# Refining a nanobody against a VOC domain-containing protein

The surface this nanobody covers on its target, a VOC domain-containing protein, is an acidic loop and the neighboring strands, which offer some nonpolar side chains. All structures and binding changes here come from a model's assessment of each variant, not from measurement.

Target sequence: MSSYVSHVSVDCLNAYELSEFWRQVLSYDENADDPNEPGDVECPIFDPATGHTILFIQVDDPTPGKNRIHFDLRPREGTRDEEVERLQALGARFIADRRDIHSPGTGWVTLADPEGNQFCVLRSDAEKSAATQ

Starting nanobody: QVQLQESGGGLVQAGGSLRLSCAASGSSIIGKTMGWYRQAPGKQRELLASIWSPSNIYYADSVKDRFTISRDNAKNTVYLQINSLKPEDTAVYYCNSRIRFFDSPPRRYWGQGTQVTVSS

In silico complex, binder last:
């Protein structure tokens, strides 16, 4: 017998607003029959292609400090640097530049979401493939 | 099975104020998001404000700074203070209870509504 991961839950101060940020970052969907609304304390979003689900759960006292689990994102389109600009325009905050730290053209950028959860933006698959040539 | 009963509506002159009340029965409002909506004739129902807790309140841009939502869990009641009223605030005002947890069917309950009419 075993378990499987049903979804990832994110504790937060405002589940609706944080779910809206991540919905735009990931191009995820909501349930059309029961979309997320302002004031909802639980706000799921999901990948329509795979069903992968993230659940934002509003709590009074989310854990302070640096998150122990973070997302690593790759752009579906364009470059890492273009995605970093897009995400900041959506409300992400720049945290650290870790590009080229291991070799030229590699690495990532660390951003924070509107509630301060850190995550990383990696190269796209196309960028990775070009570099291994 | 929560039943919601709004009160406090009426006719008021522009610039005036009203306090709307929403008394709940049949179930506690604890653990639910409570909200106020309005609907003018021929318009879609509009979310005005919602409250989970004193630190988790939403206001629509159209009413922020004029409307204040609050809840009294001990009285099982939600309030909407509506100030600096304008003729465009004329509508039926509805209280709403919403319980939404991921692993449960969503539930939403409406009151019957209370008419607010703002004369110029």
């Amino acid at each position: 017998m075993s378990s499987y991961v049903s979804h990832v839950s994110v504790d937060c101060l405002n589940a609706y607003e944080l779910s809206e940020f991540w919905r735009q970052v990931l191009s995820y969907d909501e349930n059309a029959d029961d979309p997320n609304e302002p004031g909802d304390v639980e706000c799921p979003i999901f990948d329509p292609a795979t069903g992968h689900t993230i659940l934002f759960i509003q709590v009074d006292d989310p854990t302070p400090g640096k998150n122990r689990i973070h997302f690593d994102l790759r752009p579906r389109e364009g470059t890492r640097d273009e995605e970093v600009e897009r995400l900041q325009a959506l409300g992400a905050r720049f945290i650290a530049d870790r590009r080229d730290i291991h070799s030229p053209g590699t690495g990532w950028v660390t951003l924070a979401d509107p509630e301060g959860n850190q995550f990383c933006v990696l190269r796209s698959d196309a960028e990775k493939s070009a570099a291994t040539q | 099975q929560v039943q919601l009963q709004e009160s406090g509506g009426g006719l008021v002159q522009a610039g005036g104020s009203l306090r709307l009340s929403c008394a709940a029965s049949g179930s506690s409002i604890i653990g639910k998001t409570m909200g106020w909506y309005r609907q003018a004739p021929g318009k879609q129902r509009e979310l005005l404000a919602s409250i989970w807790s004193p630190s988790n309140i939403y206001y629509a841009d159209s009413v922020k700074d004029r409307f204040t939502i609050s809840r009294d869990n001990a009285k099982n009641t939600v309030y909407l203070q509506i100030n600096s009223l304008k003729p465009e605030d004329t509508a039926v005002y509805y209280c709403n209870s919403r319980i939404r947890f991921f692993d449960s069917p969503p539930r939403r309950y409406w009151g019957q509504g209370t008419q607010v009419t703002v004369s110029s």

Numbering runs sequentially along each chain rather than following an antibody scheme. Each trial changes the nanobody and is compared with the best design so far, called the reference.

## Trial 1: W52Y and R100K

In CDR2, Trp52 rests against the target's Val41. In CDR3, Arg100 forms salt bridges with the target's Asp34 and Asp40 and hydrogen-bonds to Asn36. Bottom line on W52Y with R100K: improved predicted binding, and both changes carry forward.

Tyr52 keeps the Val41 contact, while Lys100 pairs with Asp40 and hydrogen-bonds to Asn36 and the loop backbone. The binder's Ser55 gains a hydrogen bond to the target's Asp60, though Thr33 and Ser50 lose theirs to the loop. Ring and charge are both conserved, and neither change can be credited alone.

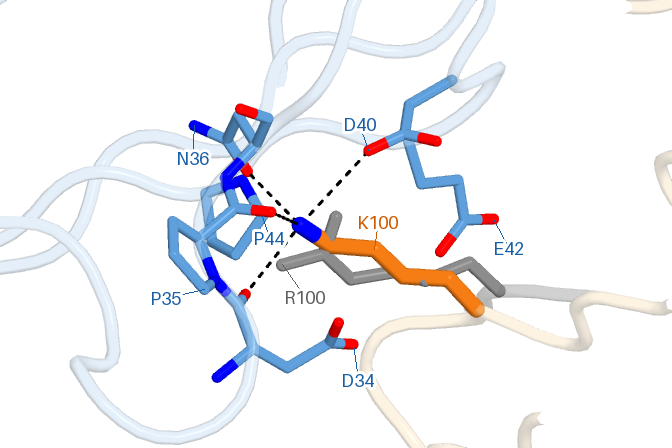
R100K near the target's Asp34, Asn36 and Asp40, with the old side chain gray, the new one orange and target residues blue. Dashes in these pictures mark polar contacts in a single prediction; the text goes by what most predictions agree on, which may be fewer bonds.

## Trial 2: N56F and F101R

Asn56 in CDR2 hydrogen-bonds to the target's Gln58, and Phe101 in CDR3 lies against the target's Val41 and Glu42. The modelled interface after these changes is plausibly more stable, so both join the reference.

Phe56 leans on Gln58, while Arg101 only grazes Val41 and Glu42. These contacts hardly explain the gain, though added positive charge may suit the acidic surface.

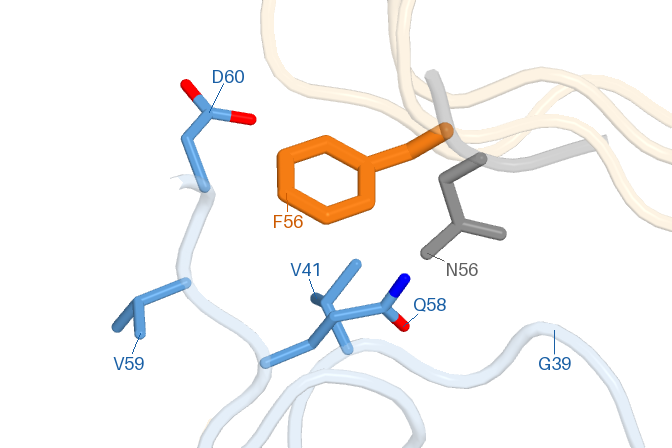
N56F near the target's Val41 and Gln58.

## Trial 3: Y58Q and R101F

Tyr58 in CDR2 covers the target's Pro38, while Arg101 skims the target's Val41 and Glu42. For this mutant, predicted binding is diminished, and the reference stays.

Gln58 of the binder touches the target's Gly39 instead, and framework Leu47 also loses Pro38. Phe101 regains its earlier contacts. Uncovering the proline or removing the charge could be responsible.

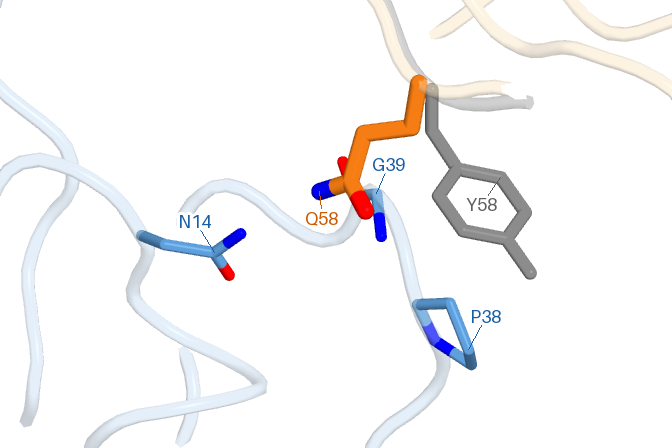
Y58Q near the target's Pro38 and Gly39.

## Trial 4: F56Y

Phe56 touches the target's Gln58. Bottom line on F56Y: improved predicted binding, and Tyr56 enters the reference.

Tyr56 nestles among the target's Asn14, Gly39, Asp40, Val41 and Gln58, hydrogen-bonding to Asn14 and the backbones of Tyr16 and Asp40. The binder's Thr33 regains the target's Gly39, although framework Tyr37 loses its bond to Glu37. Only a hydroxyl is added, and it probably anchors the ring between neighboring parts of the target.

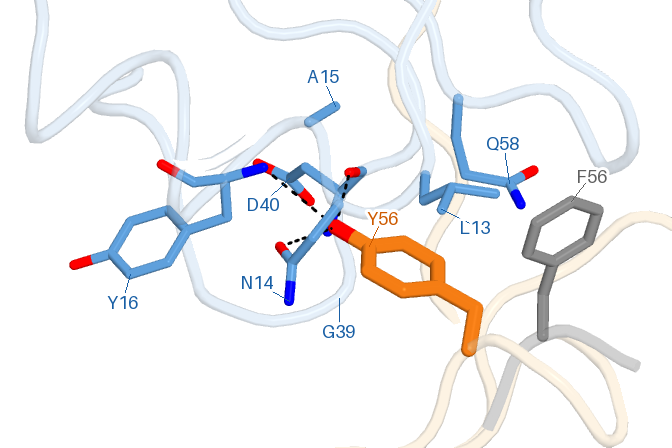
F56Y near the target's Asn14, Tyr16, Asp40 and Gln58.

## Trial 5: S50D and S55G

In CDR2, Ser50 brushes the target's Pro38 and Gly39, and Ser55 hydrogen-bonds to the target's Asp60. The modelled interface is plausibly much less stable, and both changes are dropped.

No reliable binding arrangement emerges. Aspartate may be repelled by the acidic loop, and glycine has no hydroxyl to offer Asp60.

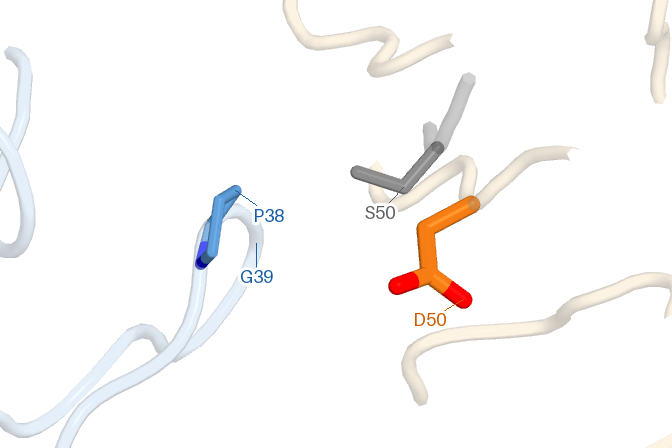
S50D near the target's Pro38 and Gly39.

## Trial 6: Y52L and R98Y

Tyr52 meets the target's Val41, while Arg98 in CDR3 forms salt bridges with the target's Asp34, Glu37 and Asp40. This mutant's predicted binding is sharply diminished, leaving the reference unchanged.

The model cannot place the nanobody with confidence. Losing a positive charge amid these carboxylates is a likely cause, but losing the ring at position 52 may also matter.

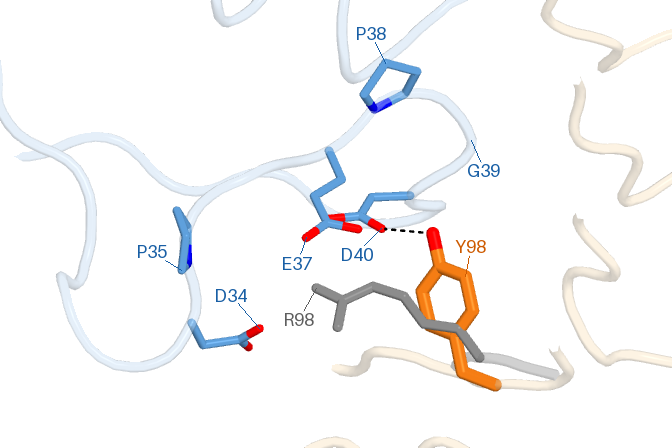
R98Y near the target's Asp34, Glu37 and Asp40.

## Trial 7: Y58L

Tyr58 lies against the target's Pro38. Bottom line on Y58L: far poorer predicted binding, so tyrosine stays.

Leu58 still touches Pro38, and the binder's Ser53 and Lys100 even gain polar contacts, so the contacts do not explain the drop. A flat aromatic face may fit proline better than a branched side chain does.

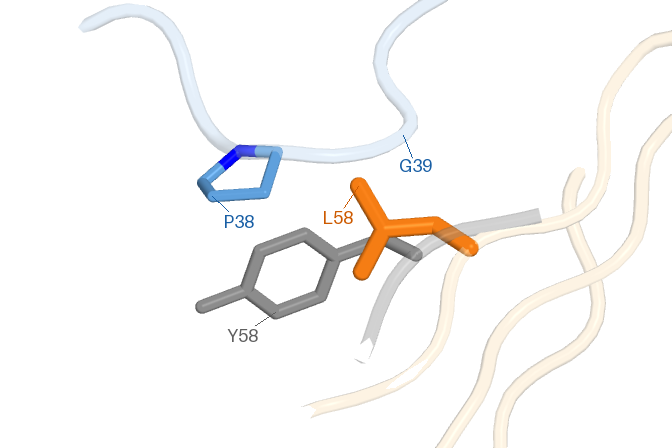
Y58L near the target's Pro38 and Gly39.

## Trial 8: Y58W and K100W

Tyr58 covers the target's Pro38. In the current reference, Lys100 pairs with the target's Asp34, hydrogen-bonds to Asn36 and touches Asp40 and Pro44. The predicted interface is plausibly much less stable, and neither change is kept.

The complex has no dependable predicted geometry. Either tryptophan could crowd the loop, and Trp100 also removes a complementary charge.

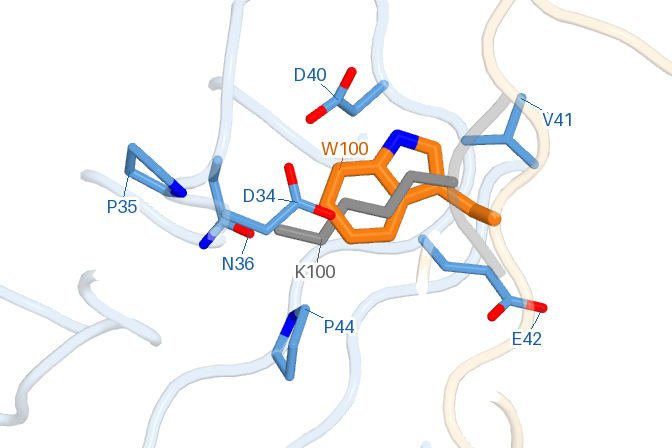
K100W near the target's Asp34, Asn36, Asp40 and Pro44.

## Trial 9: S50I and Y52G

Ser50 sits at the edge of the target's Pro38 and Gly39, with Tyr52 against Val41. For this mutant, expected binding is greatly diminished, and the reference holds.

Ile50 reaches Pro38, but Gly52 makes no lasting contact. The binder's Tyr56 loses its bonds to the target's Tyr16 and Asp40 backbones, and Ser55 releases Asp60. Removing the ring or adding bulk nearby may unsettle CDR2.

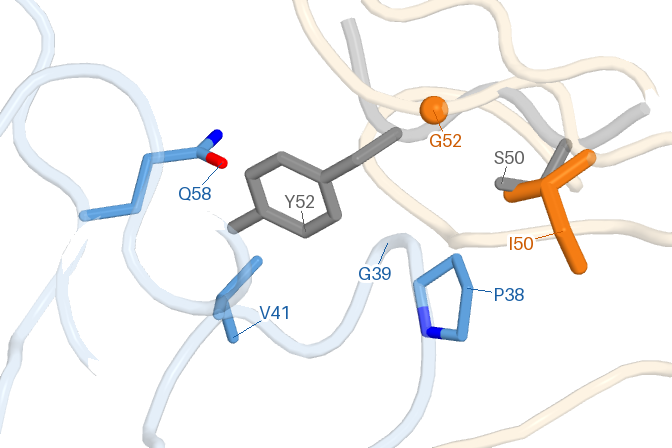
S50I and Y52G near the target's Pro38, Gly39 and Val41.

## Trial 10: S53I and K100A

Ser53 in CDR2 grazes the target's Asp60, while Lys100 engages the target's Asp34 and Asn36. Bottom line on this pair: far poorer predicted binding, and both are discarded.

Ile53 finds no consistent partner, Ala100 only skims the target's Glu42, and the binder's Arg98 loses Glu37. Shortening lysine probably weakens the hold on the acidic loop, though isoleucine may contribute.

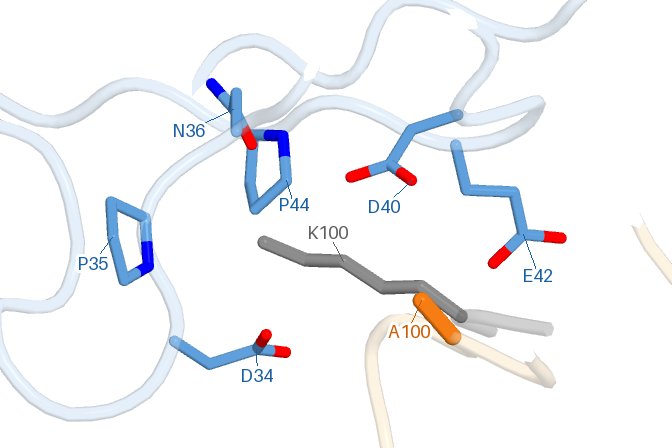
K100A near the target's Asp34, Asn36 and Glu42.

## Trial 11: Y52F and K100R

Tyr52 contacts the target's Val41, and Lys100 pairs with the target's Asp34. The modelled interface is plausibly less stable, so the reference stands.

Phe52 retains Val41, and Arg100 forms salt bridges with Asp34 and Asp40, though it misses the target's Pro44. The contacts give no clear explanation. Tyrosine's hydroxyl or lysine's slimmer tip may be preferred.

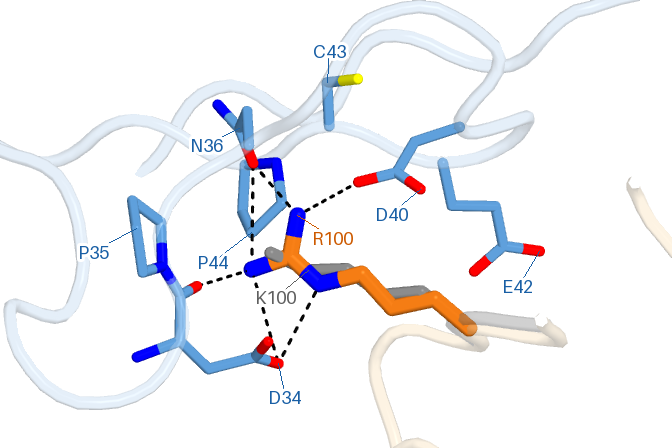
K100R near the target's Asp34, Asp40 and Pro44.

## Trial 12: Y56S

Tyr56 links the target's Asn14 and Tyr16 to the acidic loop. Mutant Y56S has greatly diminished predicted binding and is set aside.

Ser56 manages only a hydrogen bond to the target's Gln58. The binder's Ser55 loses Asp60, and Arg101 loses the salt bridge it makes with the target's Glu42 in the reference. A hydroxyl apparently needs the ring's reach and bulk to be useful here.

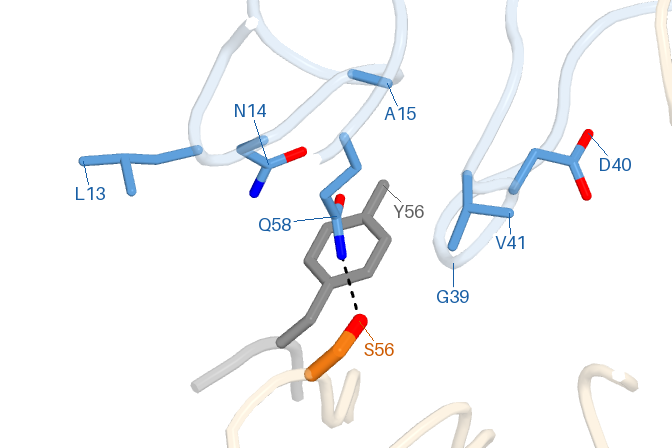
Y56S near the target's Asn14, Asp40 and Gln58.

## Trial 13: K100Q and F102D

Lys100 engages the acidic loop. Phe102 in CDR3 nests among the target's His7, Pro44, Thr53 and Leu55, with its backbone bonded to Glu42. Bottom line on these changes: far poorer predicted binding, and neither is retained.

The nanobody's position becomes uncertain. Glutamine removes a positive charge, while aspartate puts a negative one on a largely nonpolar patch. Both are probably unfavorable.

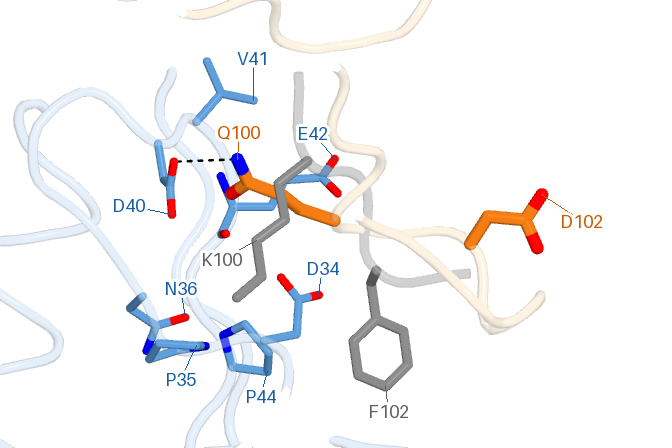
K100Q and F102D near the target's Asp34, Asp40, Glu42 and Pro44.

## Trial 14: K100R and F102H

Lys100 pairs with the target's Asp34, and Phe102 covers the patch around the target's Leu55. The predicted interface is plausibly much less stable, so the reference remains.

Arg100 keeps a charged grip on the loop. His102 hydrogen-bonds to Glu42 and touches Leu55 but loses the target's His7, Pro44 and Thr53. A smaller, more polar ring may cover this patch poorly, though its effect is not isolated.

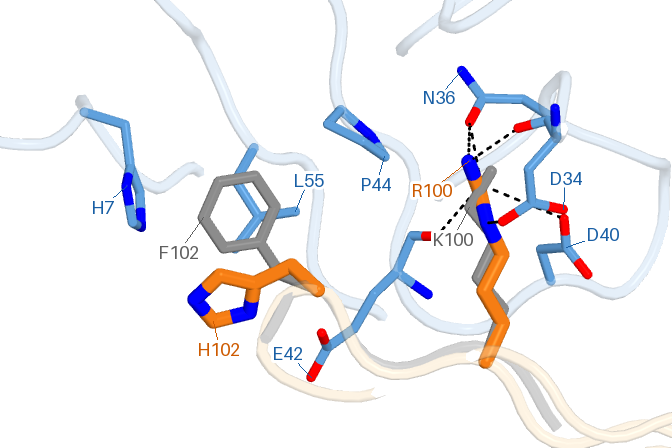
K100R and F102H near the target's His7, Asp34, Glu42 and Leu55.

## Trial 15: I99T and R108F

In CDR3, Ile99 lightly touches the target's Val41, and Arg108 forms a salt bridge with the target's Glu37. This mutant's predicted binding is sharply diminished, and it is not adopted.

Thr99 has no stable contact, Phe108 merely brushes the target's Asp34, and Arg101 loses its salt bridge to Glu42. Weaker charge pairing is a likely cause, although threonine could also alter CDR3's shape.

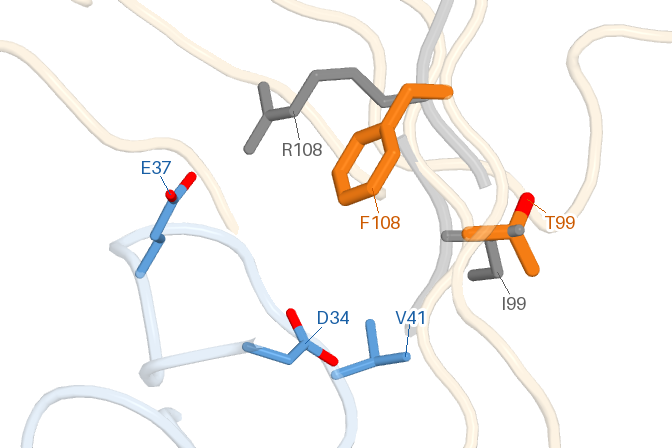
R108F and I99T near the target's Asp34, Glu37 and Val41.

## Trial 16: K100R and R101F

Lys100 and Arg101 pair with the target's Asp34 and Glu42, respectively. Bottom line on restoring both starting residues: poorer predicted binding, with the reference unchanged.

Arg100 still engages the loop, while Phe101 lies against the target's Val41 and Glu42 without a salt bridge. That missing charge pair may account for some of the loss.

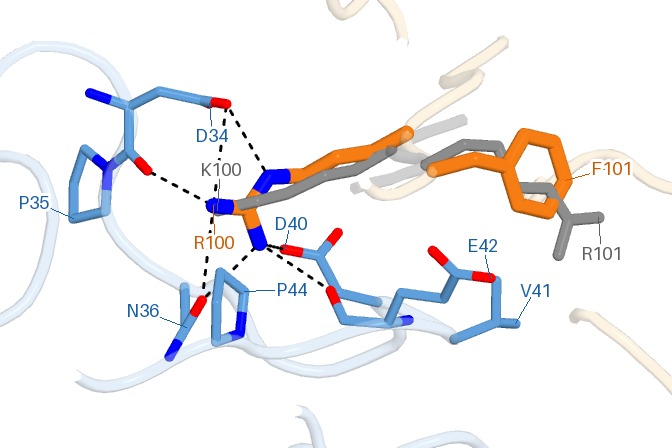
K100R and R101F near the target's Asp34, Val41 and Glu42.

## Trial 17: R101Y and F102L

Arg101 pairs with the target's Glu42, and Phe102 occupies the adjacent patch. The modelled interface is plausibly less stable, and both changes are dropped.

Tyr101 touches Glu42 but cannot balance its charge. Leu102 keeps the target's His7, Pro44 and Leu55 but misses Thr53. Leucine may be a partial substitute for the ring, though the two effects cannot be separated.

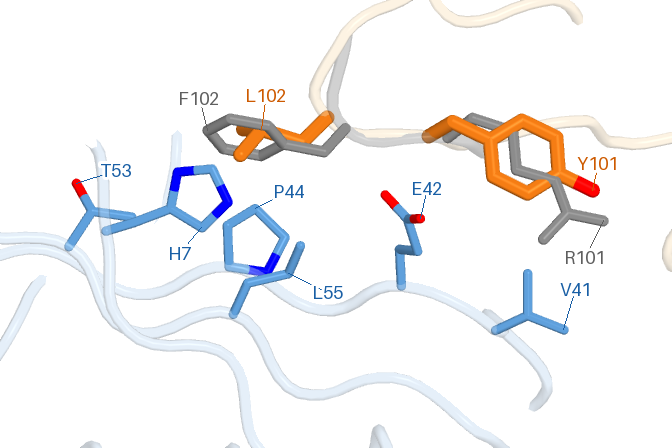
F102L and R101Y near the target's Glu42, Pro44, Thr53 and Leu55.

## Trial 18: Y56F and F102Y

Tyr56 hydrogen-bonds to the target's Asn14, Tyr16 and Asp40, while Phe102 covers the target's Leu55 patch. For this mutant, predicted binding is diminished, and the reference is kept.

Tyr102 preserves phenylalanine's contacts, but Phe56 retains only the target's Gln58. Given trial 4, the missing hydroxyl at position 56 is the likelier cause.

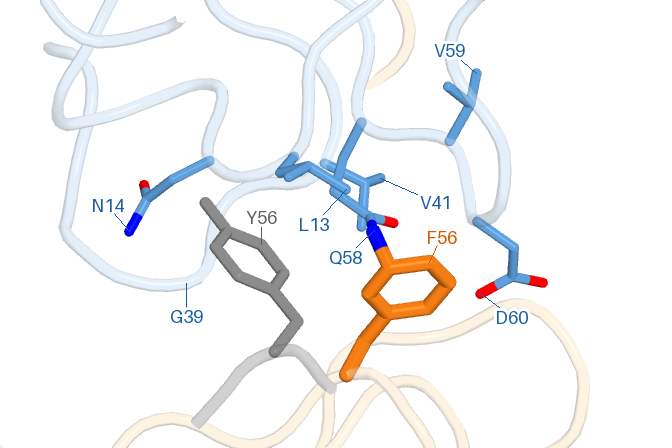
Y56F near the target's Gly39, Val41 and Gln58.

## The resulting design

The best design comes from trial 4 and differs from the start by W52Y, N56Y, R100K and F101R. Its interface is confidently modelled, and its predicted binding is far better than the starting nanobody's.

Final nanobody: QVQLQESGGGLVQAGGSLRLSCAASGSSIIGKTMGWYRQAPGKQRELLASIYSPSYIYYADSVKDRFTISRDNAKNTVYLQINSLKPEDTAVYYCNSRIKRFDSPPRRYWGQGTQVTVSS

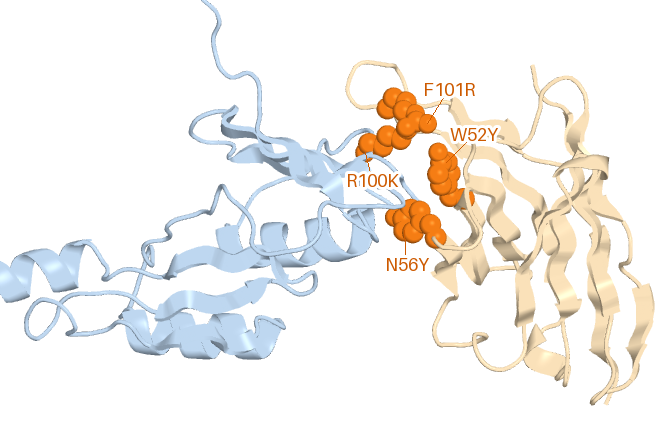
The final complex, with the target pale blue, the binder pale orange and side chains that differ from the start shown as orange spheres.

## What this target wants

The predictions favor a positively charged CDR3, with Arg98, Lys100, Arg101 and Arg108 facing the target's Asp34, Glu37, Asp40 and Glu42. Beside them, Phe102 supplies a nonpolar ring for the target's His7, Pro44, Thr53 and Leu55.

In CDR2, they favor tyrosines: Tyr52 against the target's Val41, Tyr58 over Pro38, and Tyr56 hydrogen-bonding to Asn14 and nearby backbone. Single changes directly support positions 56 and 58, while the other preferences rest on paired changes and modelled contacts.

The predictions argue against removing CDR3's positive charges, adding acidic residues near the acidic loop, shrinking the CDR2 rings, or placing a small polar side chain at position 102.